# Designing a minibinder for a DUF2200 protein

The target, a DUF2200 domain-containing protein from the Terrabacteria group: MGDDLSSVFKKVTRKGRTKEELAEVICWLTQLDTTELEQTITSTQTLAEFFAKIKLNPKANLIKGKVCGIQVEVLADPFLRKVRYLDKLVDELAQGKPMAKVLRT

The starting minibinder: MSFPERLRRTAERLRRNGFPDLAMILEGYYEGYKNGEIGDDPGEEYLIYRDLSIILNNDLPEEDKRFVRELRDEMYRKLHQ

A model of the two together, with the target as the first chain:
Amino acid sequence: MGDDLSSVFKKVTRKGRTKEELAEVICWLTQLDTTELEQTITSTQTLAEFFAKIKLNPKANLIKGKVCGIQVEVLADPFLRKVRYLDKLVDELAQGKPMAKVLRT
Amino acid sequence: MSFPERLRRTAERLRRNGFPDLAMILEGYYEGYKNGEIGDDPGEEYLIYRDLSIILNNDLPEEDKRFVRELRDEMYRKLHQ
């Protein structure tokens, strides 16, 4: 988990977004609090183990569109879809979208 | 054969062998390369590397694993240049 999240932090900070904004997005998606997120960052668990334990925000199904050529809403596998949801939100942050647009309310 | 073309060929194998969601991942990256949406950006190369690693954690036929592993190892080398 640490290497994966470190690479995501670098992607958004290169585009002028803050790690606090990314943390807010991840917490919104995963329903973790900041303590749980910090434990996840330092953990040795895999992405598969992590997403198997969590229930995503129910509004995650409002996340639509493409990231890296993949239409998020067409994937049938729940694990792959959860990964794509995270990727889509990170891409929106990197593109400069306001937090109010990134977080589905 | 180019890296994007090897992605496409590997996706065809995965689809034939019953892994359509995994094939869609590689097909998406192939289209991204073809359309110029993906280049040599480390952020994009990391995502491809991560997804190839996810694909390898599936119960694939050994021939398919070999194709996927070659792609992943190439991305690994690019990321660690």
């Amino acid at each position: 988990m640490g290497d994966d999240l470190s690479s995501v932090f670098k992607k958004v900070t290169r585009k002028g977004r803050t790690k606090e904004e990314l943390a807010e997005v991840i917490c919104w998606l995963t329903q973790l609090d900041t303590t749980e997120l910090e434990q996840t960052i330092t953990s040795t668990q895999t992405l598969a183990e992590f997403f198997a334990k969590i229930k995503l925000n129910p509004k995650a199904n409002l996340i639509k569109g493409k990231v890296c050529g993949i239409q998020v809403e067409v994937l049938a596998d729940p694990f792959l879809r959860k990964v794509r949801y995270l990727d889509k939100l990170v891409d929106e942050l990197a593109q400069g979208k306001p937090m109010a647009k990134v977080l589905r309310t | 054969m180019s890296f994007p073309e090897r992605l496409r060929r590997t996706a065809e194998r995965l689809r034939r062998n019953g892994f359509p969601d995994l094939a869609m991942i590689l097909e998406g990256y192939y289209e991204g390369y073809k359309n110029g949406e993906i280049g040599d950006d480390p952020g994009e190369e990391y995502l491809i590397y991560r997804d190839l690693s996810i694909i390898l954690n599936n119960d694939l036929p050994e021939e398919d694993k070999r194709f996927v592993r070659e792609l992943r190892d190439e991305m690994y080398r690019k990321l660690h240049q």

The site includes the target's N-terminal helix, a stretch from Cys68 to Asp77 that is largely loop, and a helix bearing Phe79, Leu80, Arg84 and Asp87. The binder faces it with its second and third helices. All structures here are computed, and the effect of each replacement is inferred from those predictions rather than measured. Each design is built on, and compared with, the best so far, called the current lead.

## Helix 3 of the binder

What happens with phenylalanine in place of Tyr46 and arginine in place of Asn57? Tyr46 hydrogen-bonds to target Asp4 and touches Ser7, while Asn57 has no steady partner. The calculation favors the pair, and both are carried forward. Phe46 meets target Ser7, Lys10 and Arg14, with a backbone hydrogen bond to Ser7, and Arg57 forms a salt bridge with Asp4. Either replacement could be responsible.

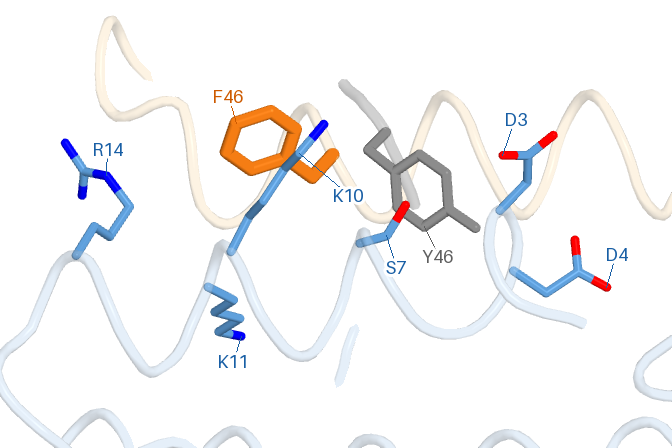
Phenylalanine (orange) in place of Tyr46 (gray), with target residues including Asp4, Ser7, Lys10 and Arg14 in blue. Here and below, any dashes link polar atoms that lie close in one sampled model; only those that persist from model to model count as bonds in the text.

How does lysine fare in place of Arg50, which touches target Asp4 and pairs with Asp87 near Arg84? It is strongly disfavored, and no reliable binding arrangement emerges. Since the charge is unchanged, arginine's reach and broad hydrogen-bonding group probably matter.

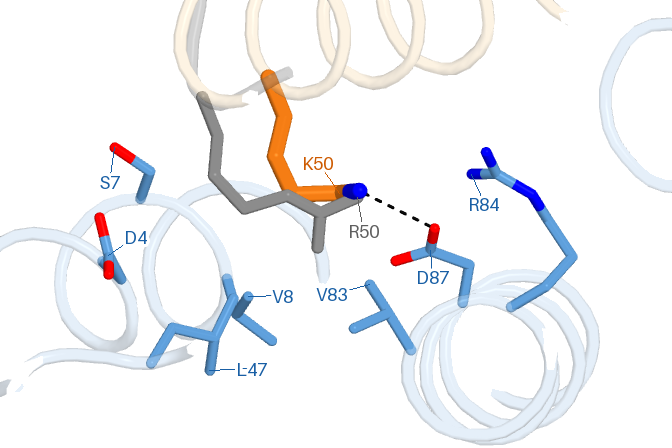
Lysine in place of Arg50, near target Asp4, Arg84 and Asp87.

What about tyrosine in place of Gly43, which only grazes target Lys11 and Arg14? This design is favored and becomes the current lead. Tyr43 lies against target Ser7, Val8 and Lys11, apparently filling space that glycine leaves empty.

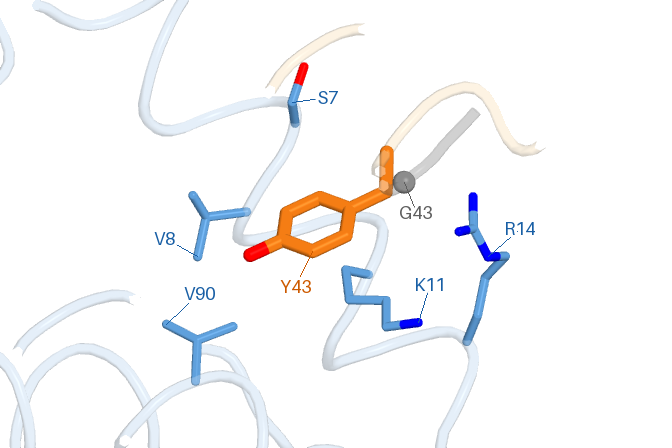
Tyrosine in place of Gly43 near target Ser7, Val8 and Lys11, with the old binder laid onto the new pose.

## Helix 2 and the adjoining loop

What follows from phenylalanine in place of Tyr29, which rests on target Cys68? The calculation heavily disfavors it. The ring still meets Cys68, but binder Asp21 loses several contacts, including its hydrogen bond to target Ala76. Tyrosine's hydroxyl seems important, though it has no steady target partner to explain why.

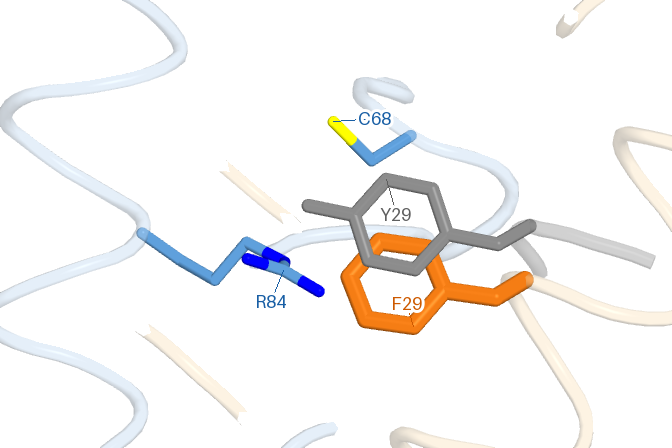
Phenylalanine in place of Tyr29, near target Cys68 and Arg84.

Suppose the binder has tyrosine in place of Met24, which touches target Leu75, and threonine in place of Tyr29, the neighbor of target Cys68? The pair is strongly disfavored. Tyr24 reaches target Val74 as well as Leu75, but Thr29 only brushes Cys68 and Ile70, and binder Asp21 loses its hydrogen bonds to the target backbone. Given the previous design, losing Tyr29 might suffice, but the effects cannot be separated.

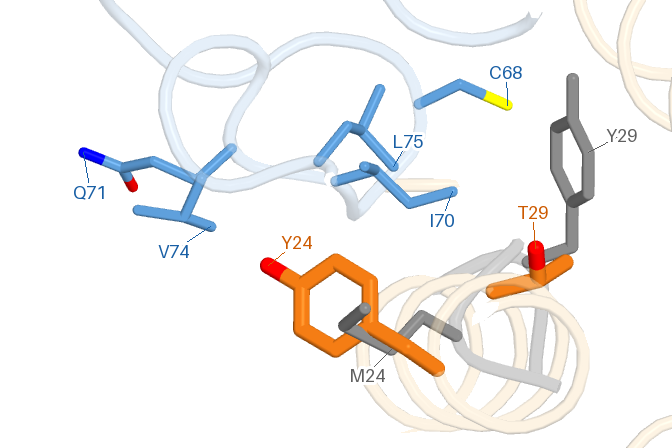
Tyrosine in place of Met24 and threonine in place of Tyr29, near target Cys68, Ile70, Val74 and Leu75.

How does tyrosine do in place of Asp41, a loop residue salt-bridged to target Arg14? It is disfavored. Tyr41 finds no lasting contact, so the charge pair appears to be lost with nothing in return.

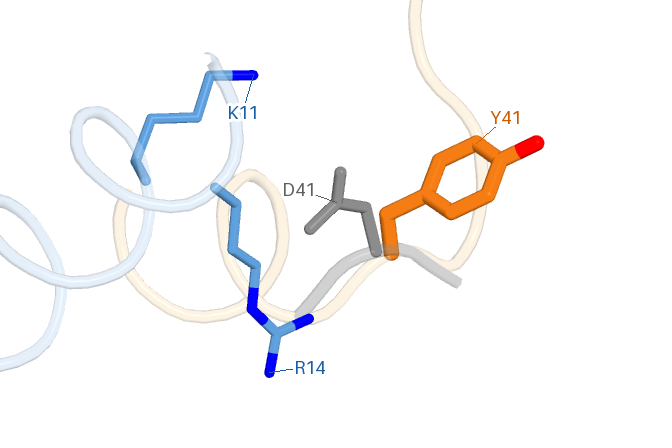
Tyrosine in place of Asp41, near target Lys11 and Arg14.

What is the effect of arginine in place of Asp21? The aspartate touches target Leu75, Ala76, Asp77 and Leu80 and hydrogen-bonds to the backbone of Ala76 and Asp77, close to the latter's negative charge. The calculation disfavors this by a wide margin. Arg21 keeps only a contact with Ala76. A short carboxylate suits backbone NH groups, and those bonds probably outweigh the nearby repulsion.

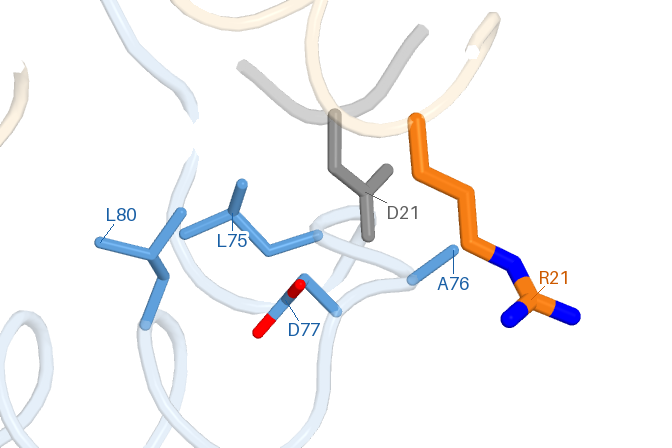
Arginine in place of Asp21, near target Leu75, Ala76, Asp77 and Leu80.

And glutamine in place of Ile25, which nestles against target Ile70 and Leu80? The design is sharply disfavored. Gln25 keeps both neighbors and adds a hydrogen bond to target Arg84, but a polar amide probably suits this greasy patch less well than isoleucine.

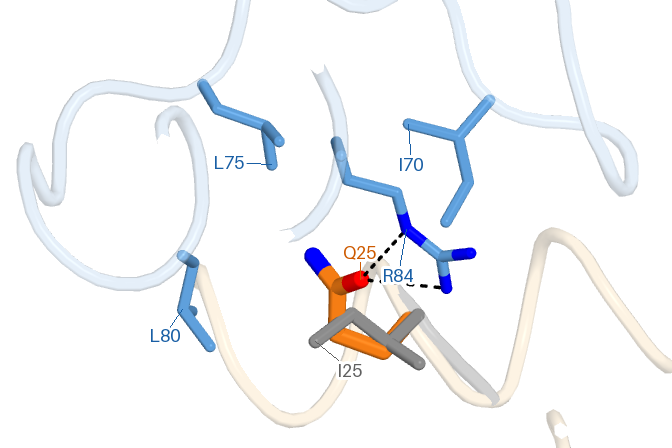
Glutamine in place of Ile25, near target Ile70, Leu80 and Arg84.

What comes of tryptophan in place of both Met24, beside target Leu75, and Phe46, now against target Asp4 and Ser7? Together they are heavily disfavored. Trp24 adds target Ile70 and Val74, while Trp46 adds target Val8, Leu47 and a hydrogen bond to the Asp4 backbone. Yet binder Asp21 loses its bond to target Ala76, so one or both large rings may shift the binder.

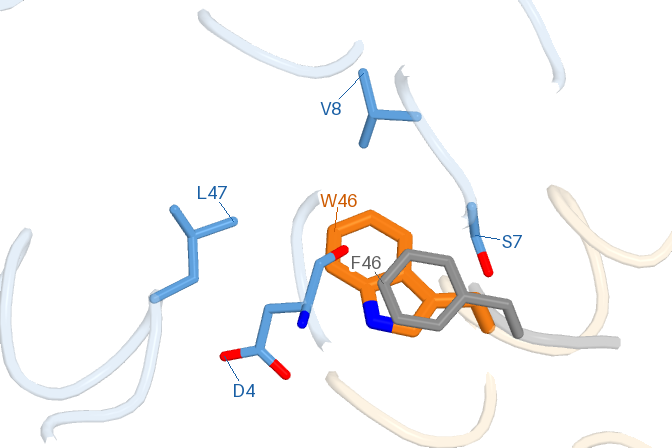
Tryptophan in place of Phe46, near target Asp4, Ser7, Val8 and Leu47.

Where does valine in place of Met24, the neighbor of target Leu75, leave the design? The calculation has no real preference, and methionine stays. Val24 also touches Leu75, suggesting that a smaller hydrophobic side chain is enough here.

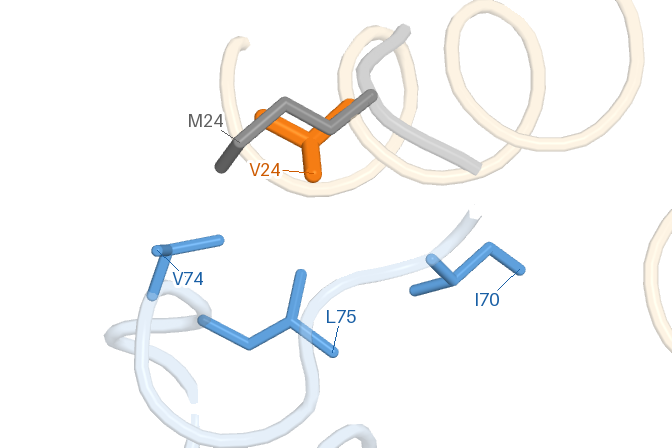
Valine in place of Met24, near target Ile70, Val74 and Leu75.

## Aromatic and charged contacts across the interface

What happens with methionine in place of Tyr43, which covers target Ser7, Val8 and Lys11? It is strongly disfavored, and the binder has no dependable modelled position. With glycine also trailing tyrosine, this surface seems to suit a broad, flat ring.

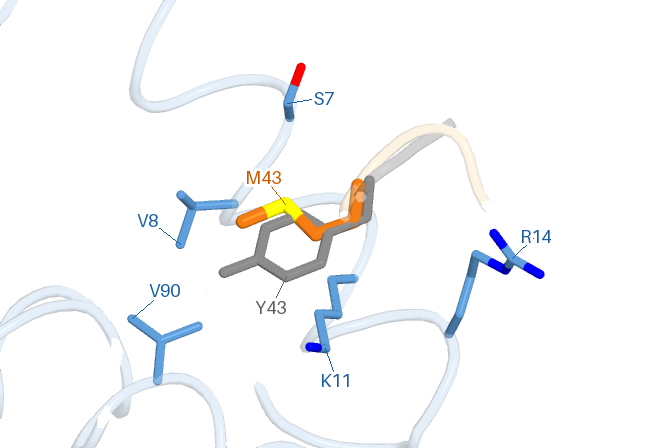
Methionine in place of Tyr43, near target Ser7, Val8 and Lys11.

How does glutamate fare in place of Asp51, which pairs with target Arg84 near Asp87? The calculation heavily disfavors it. The salt bridge survives, but binder Asp21 loses touch with target Leu75 and Ala76. The longer side chain may keep its partner at the cost of moving the binder.

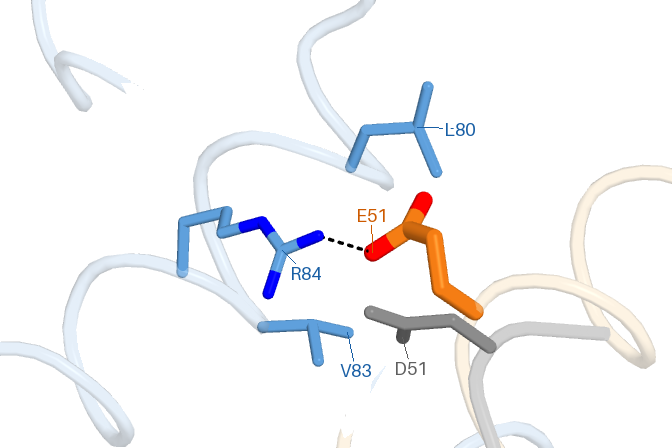
Glutamate in place of Asp51, near target Leu80, Val83 and Arg84.

What about asparagine in place of Asp41, the partner of target Arg14? This is disfavored. Asn41 is similar in size but makes no steady contact. Together with the tyrosine result, that points to negative charge as the useful feature.

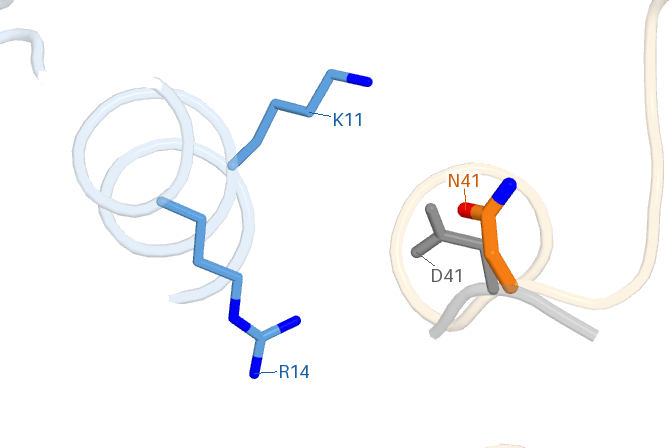
Asparagine in place of Asp41, near target Lys11 and Arg14.

What does leucine do in place of Tyr29, which sits against target Cys68? The design is strongly disfavored. Leu29 touches target Ile70 instead, and binder Asp21 loses its bonds to the target backbone. Every replacement here has cost Asp21 contacts, so tyrosine may help position the whole helix.

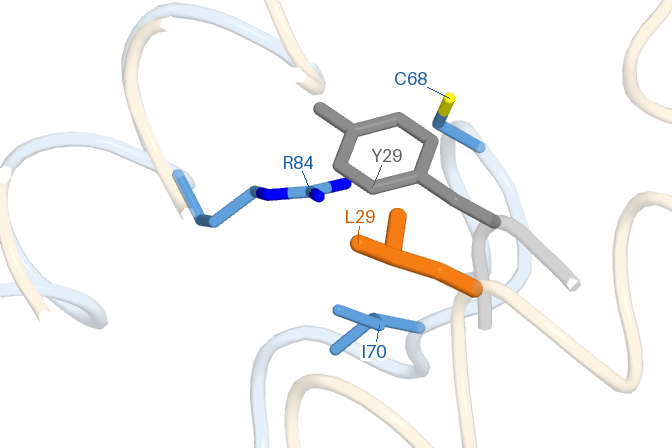
Leucine in place of Tyr29, near target Cys68, Ile70 and Arg84.

What results from proline in place of Ile25, against target Ile70 and Leu80, with glutamine in place of Arg50, the partner of target Asp87? The calculation disfavors the combination by a large margin. Pro25 meets target Leu75 and Leu80, while Gln50 trades its salt bridge for contact with target Leu47 and a hydrogen bond to the Ala48 backbone. Helix distortion by proline, the lost charge, or both could be responsible.

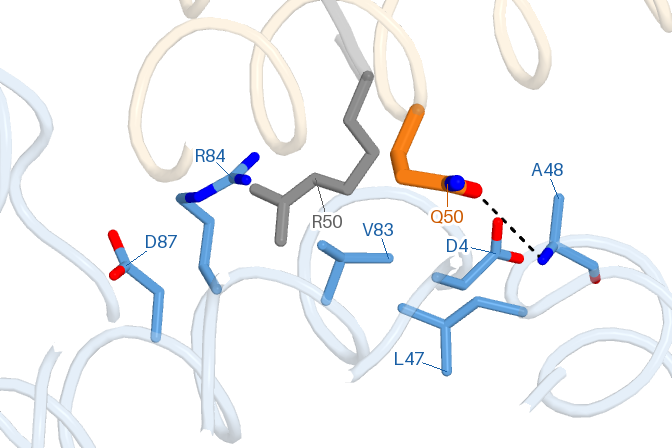
Glutamine in place of Arg50, near target Leu47, Ala48 and Asp87.

And glycine in place of Asp41 with tyrosine in place of Asp51, where the aspartates pair with target Arg14 and Arg84 respectively? This design is heavily disfavored, and the prediction settles on no trustworthy complex. Removing both charges plausibly explains it, though each replacement's share is unknown.

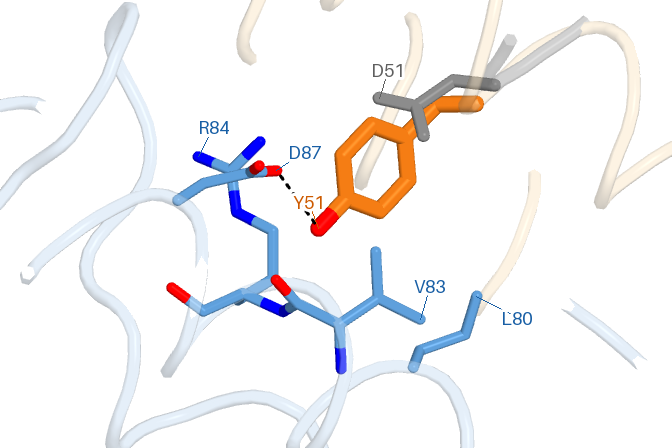
Tyrosine in place of Asp51, near target Val83, Arg84 and Asp87.

## Around target Gly69, Phe79 and Leu80

How does aspartate do in place of Gly32, a helix 2 residue with no steady target contact? The calculation favors it, making this the current lead. Asp32 hydrogen-bonds to the backbone of target Gly69, probably giving the helix another hold on that loop.

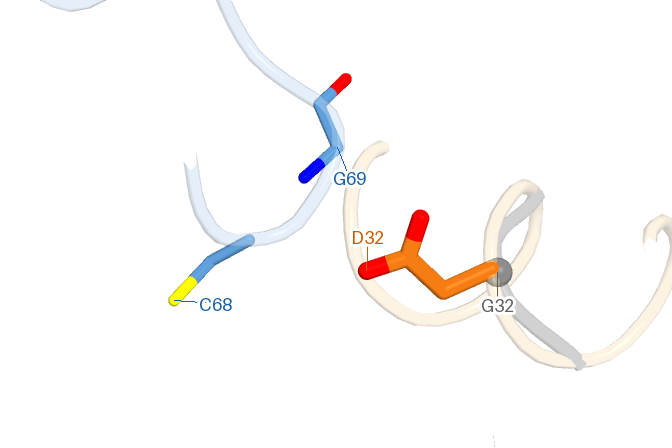
Aspartate in place of Gly32, near target Cys68 and Gly69.

What follows from alanine in place of Leu22, which touches target Leu80? It is sharply disfavored. Ala22 makes no lasting contact, and binder Asp32 loses its bond to target Gly69. Leucine's bulk may both cover Leu80 and support the binder's own fold.

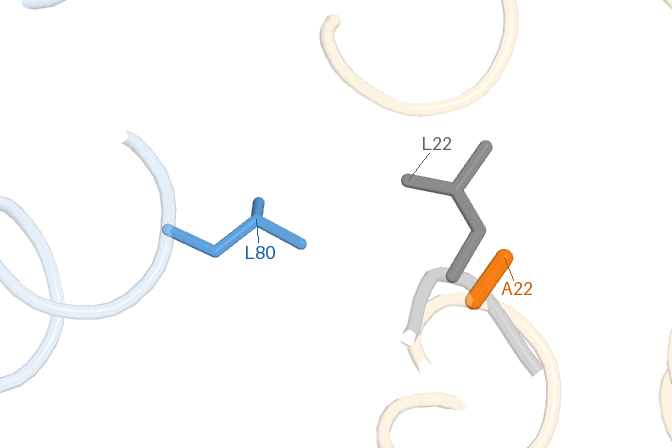
Alanine in place of Leu22, near target Leu80.

What about leucine in place of Ile54, which lies against target Ala48, Phe79 and Val83? The calculation rates the two about equally, so isoleucine stays. Leu54 keeps the same neighbors, suggesting that this patch accepts either branching pattern.

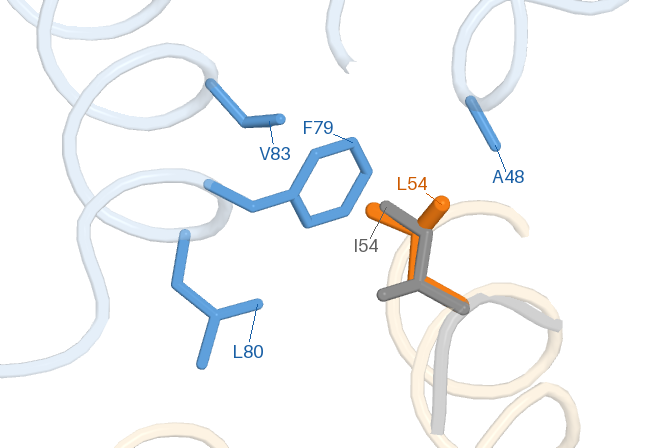
Leucine in place of Ile54, near target Ala48, Phe79 and Val83.

## What the target wants from a binder

The best design overall has aspartate in place of Gly32, tyrosine in place of Gly43, phenylalanine in place of Tyr46 and arginine in place of Asn57. The calculation strongly favors it over the start and predicts its interface with confidence.

Its sequence: MSFPERLRRTAERLRRNGFPDLAMILEGYYEDYKNGEIGDDPYEEFLIYRDLSIILRNDLPEEDKRFVRELRDEMYRKLHQ

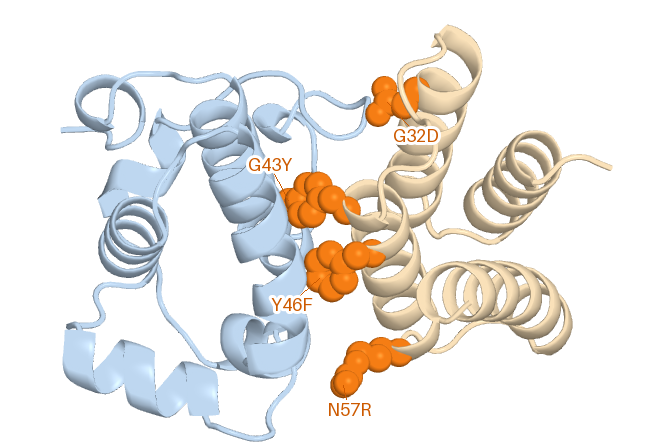
The final complex, with the target pale blue, the binder pale orange and the changed side chains as orange spheres.

Along the target's loop, the predictions favor aspartates at binder positions 21 and 32 to bond with the backbone, and tyrosine at 29 against Cys68. They favor substantial hydrophobic side chains at 22 and 25 beside target Leu80. Position 24 accepts methionine or valine, and 54 accepts isoleucine or leucine.

Against the target's N-terminal helix, they favor tyrosine at binder position 43 and a negative charge at 41, facing Lys11 and Arg14. Phe46 and Arg57 are supported only as a pair, and Arg57 has no steady contact in the final model. Binder Arg50 and Asp51 complement target Asp87 and Arg84, and side-chain shape appears to matter there as well as charge.

The predictions argue against even conservative replacements at binder positions 29, 50 and 51, against reversing the charge at 21 or removing it at 41, and against shrinking 22 or making 25 polar. Extra contacts from bulky rings at 24 and 46 together do not improve predicted binding, and many disfavored designs share a loosened hold of binder Asp21 on the target's loop.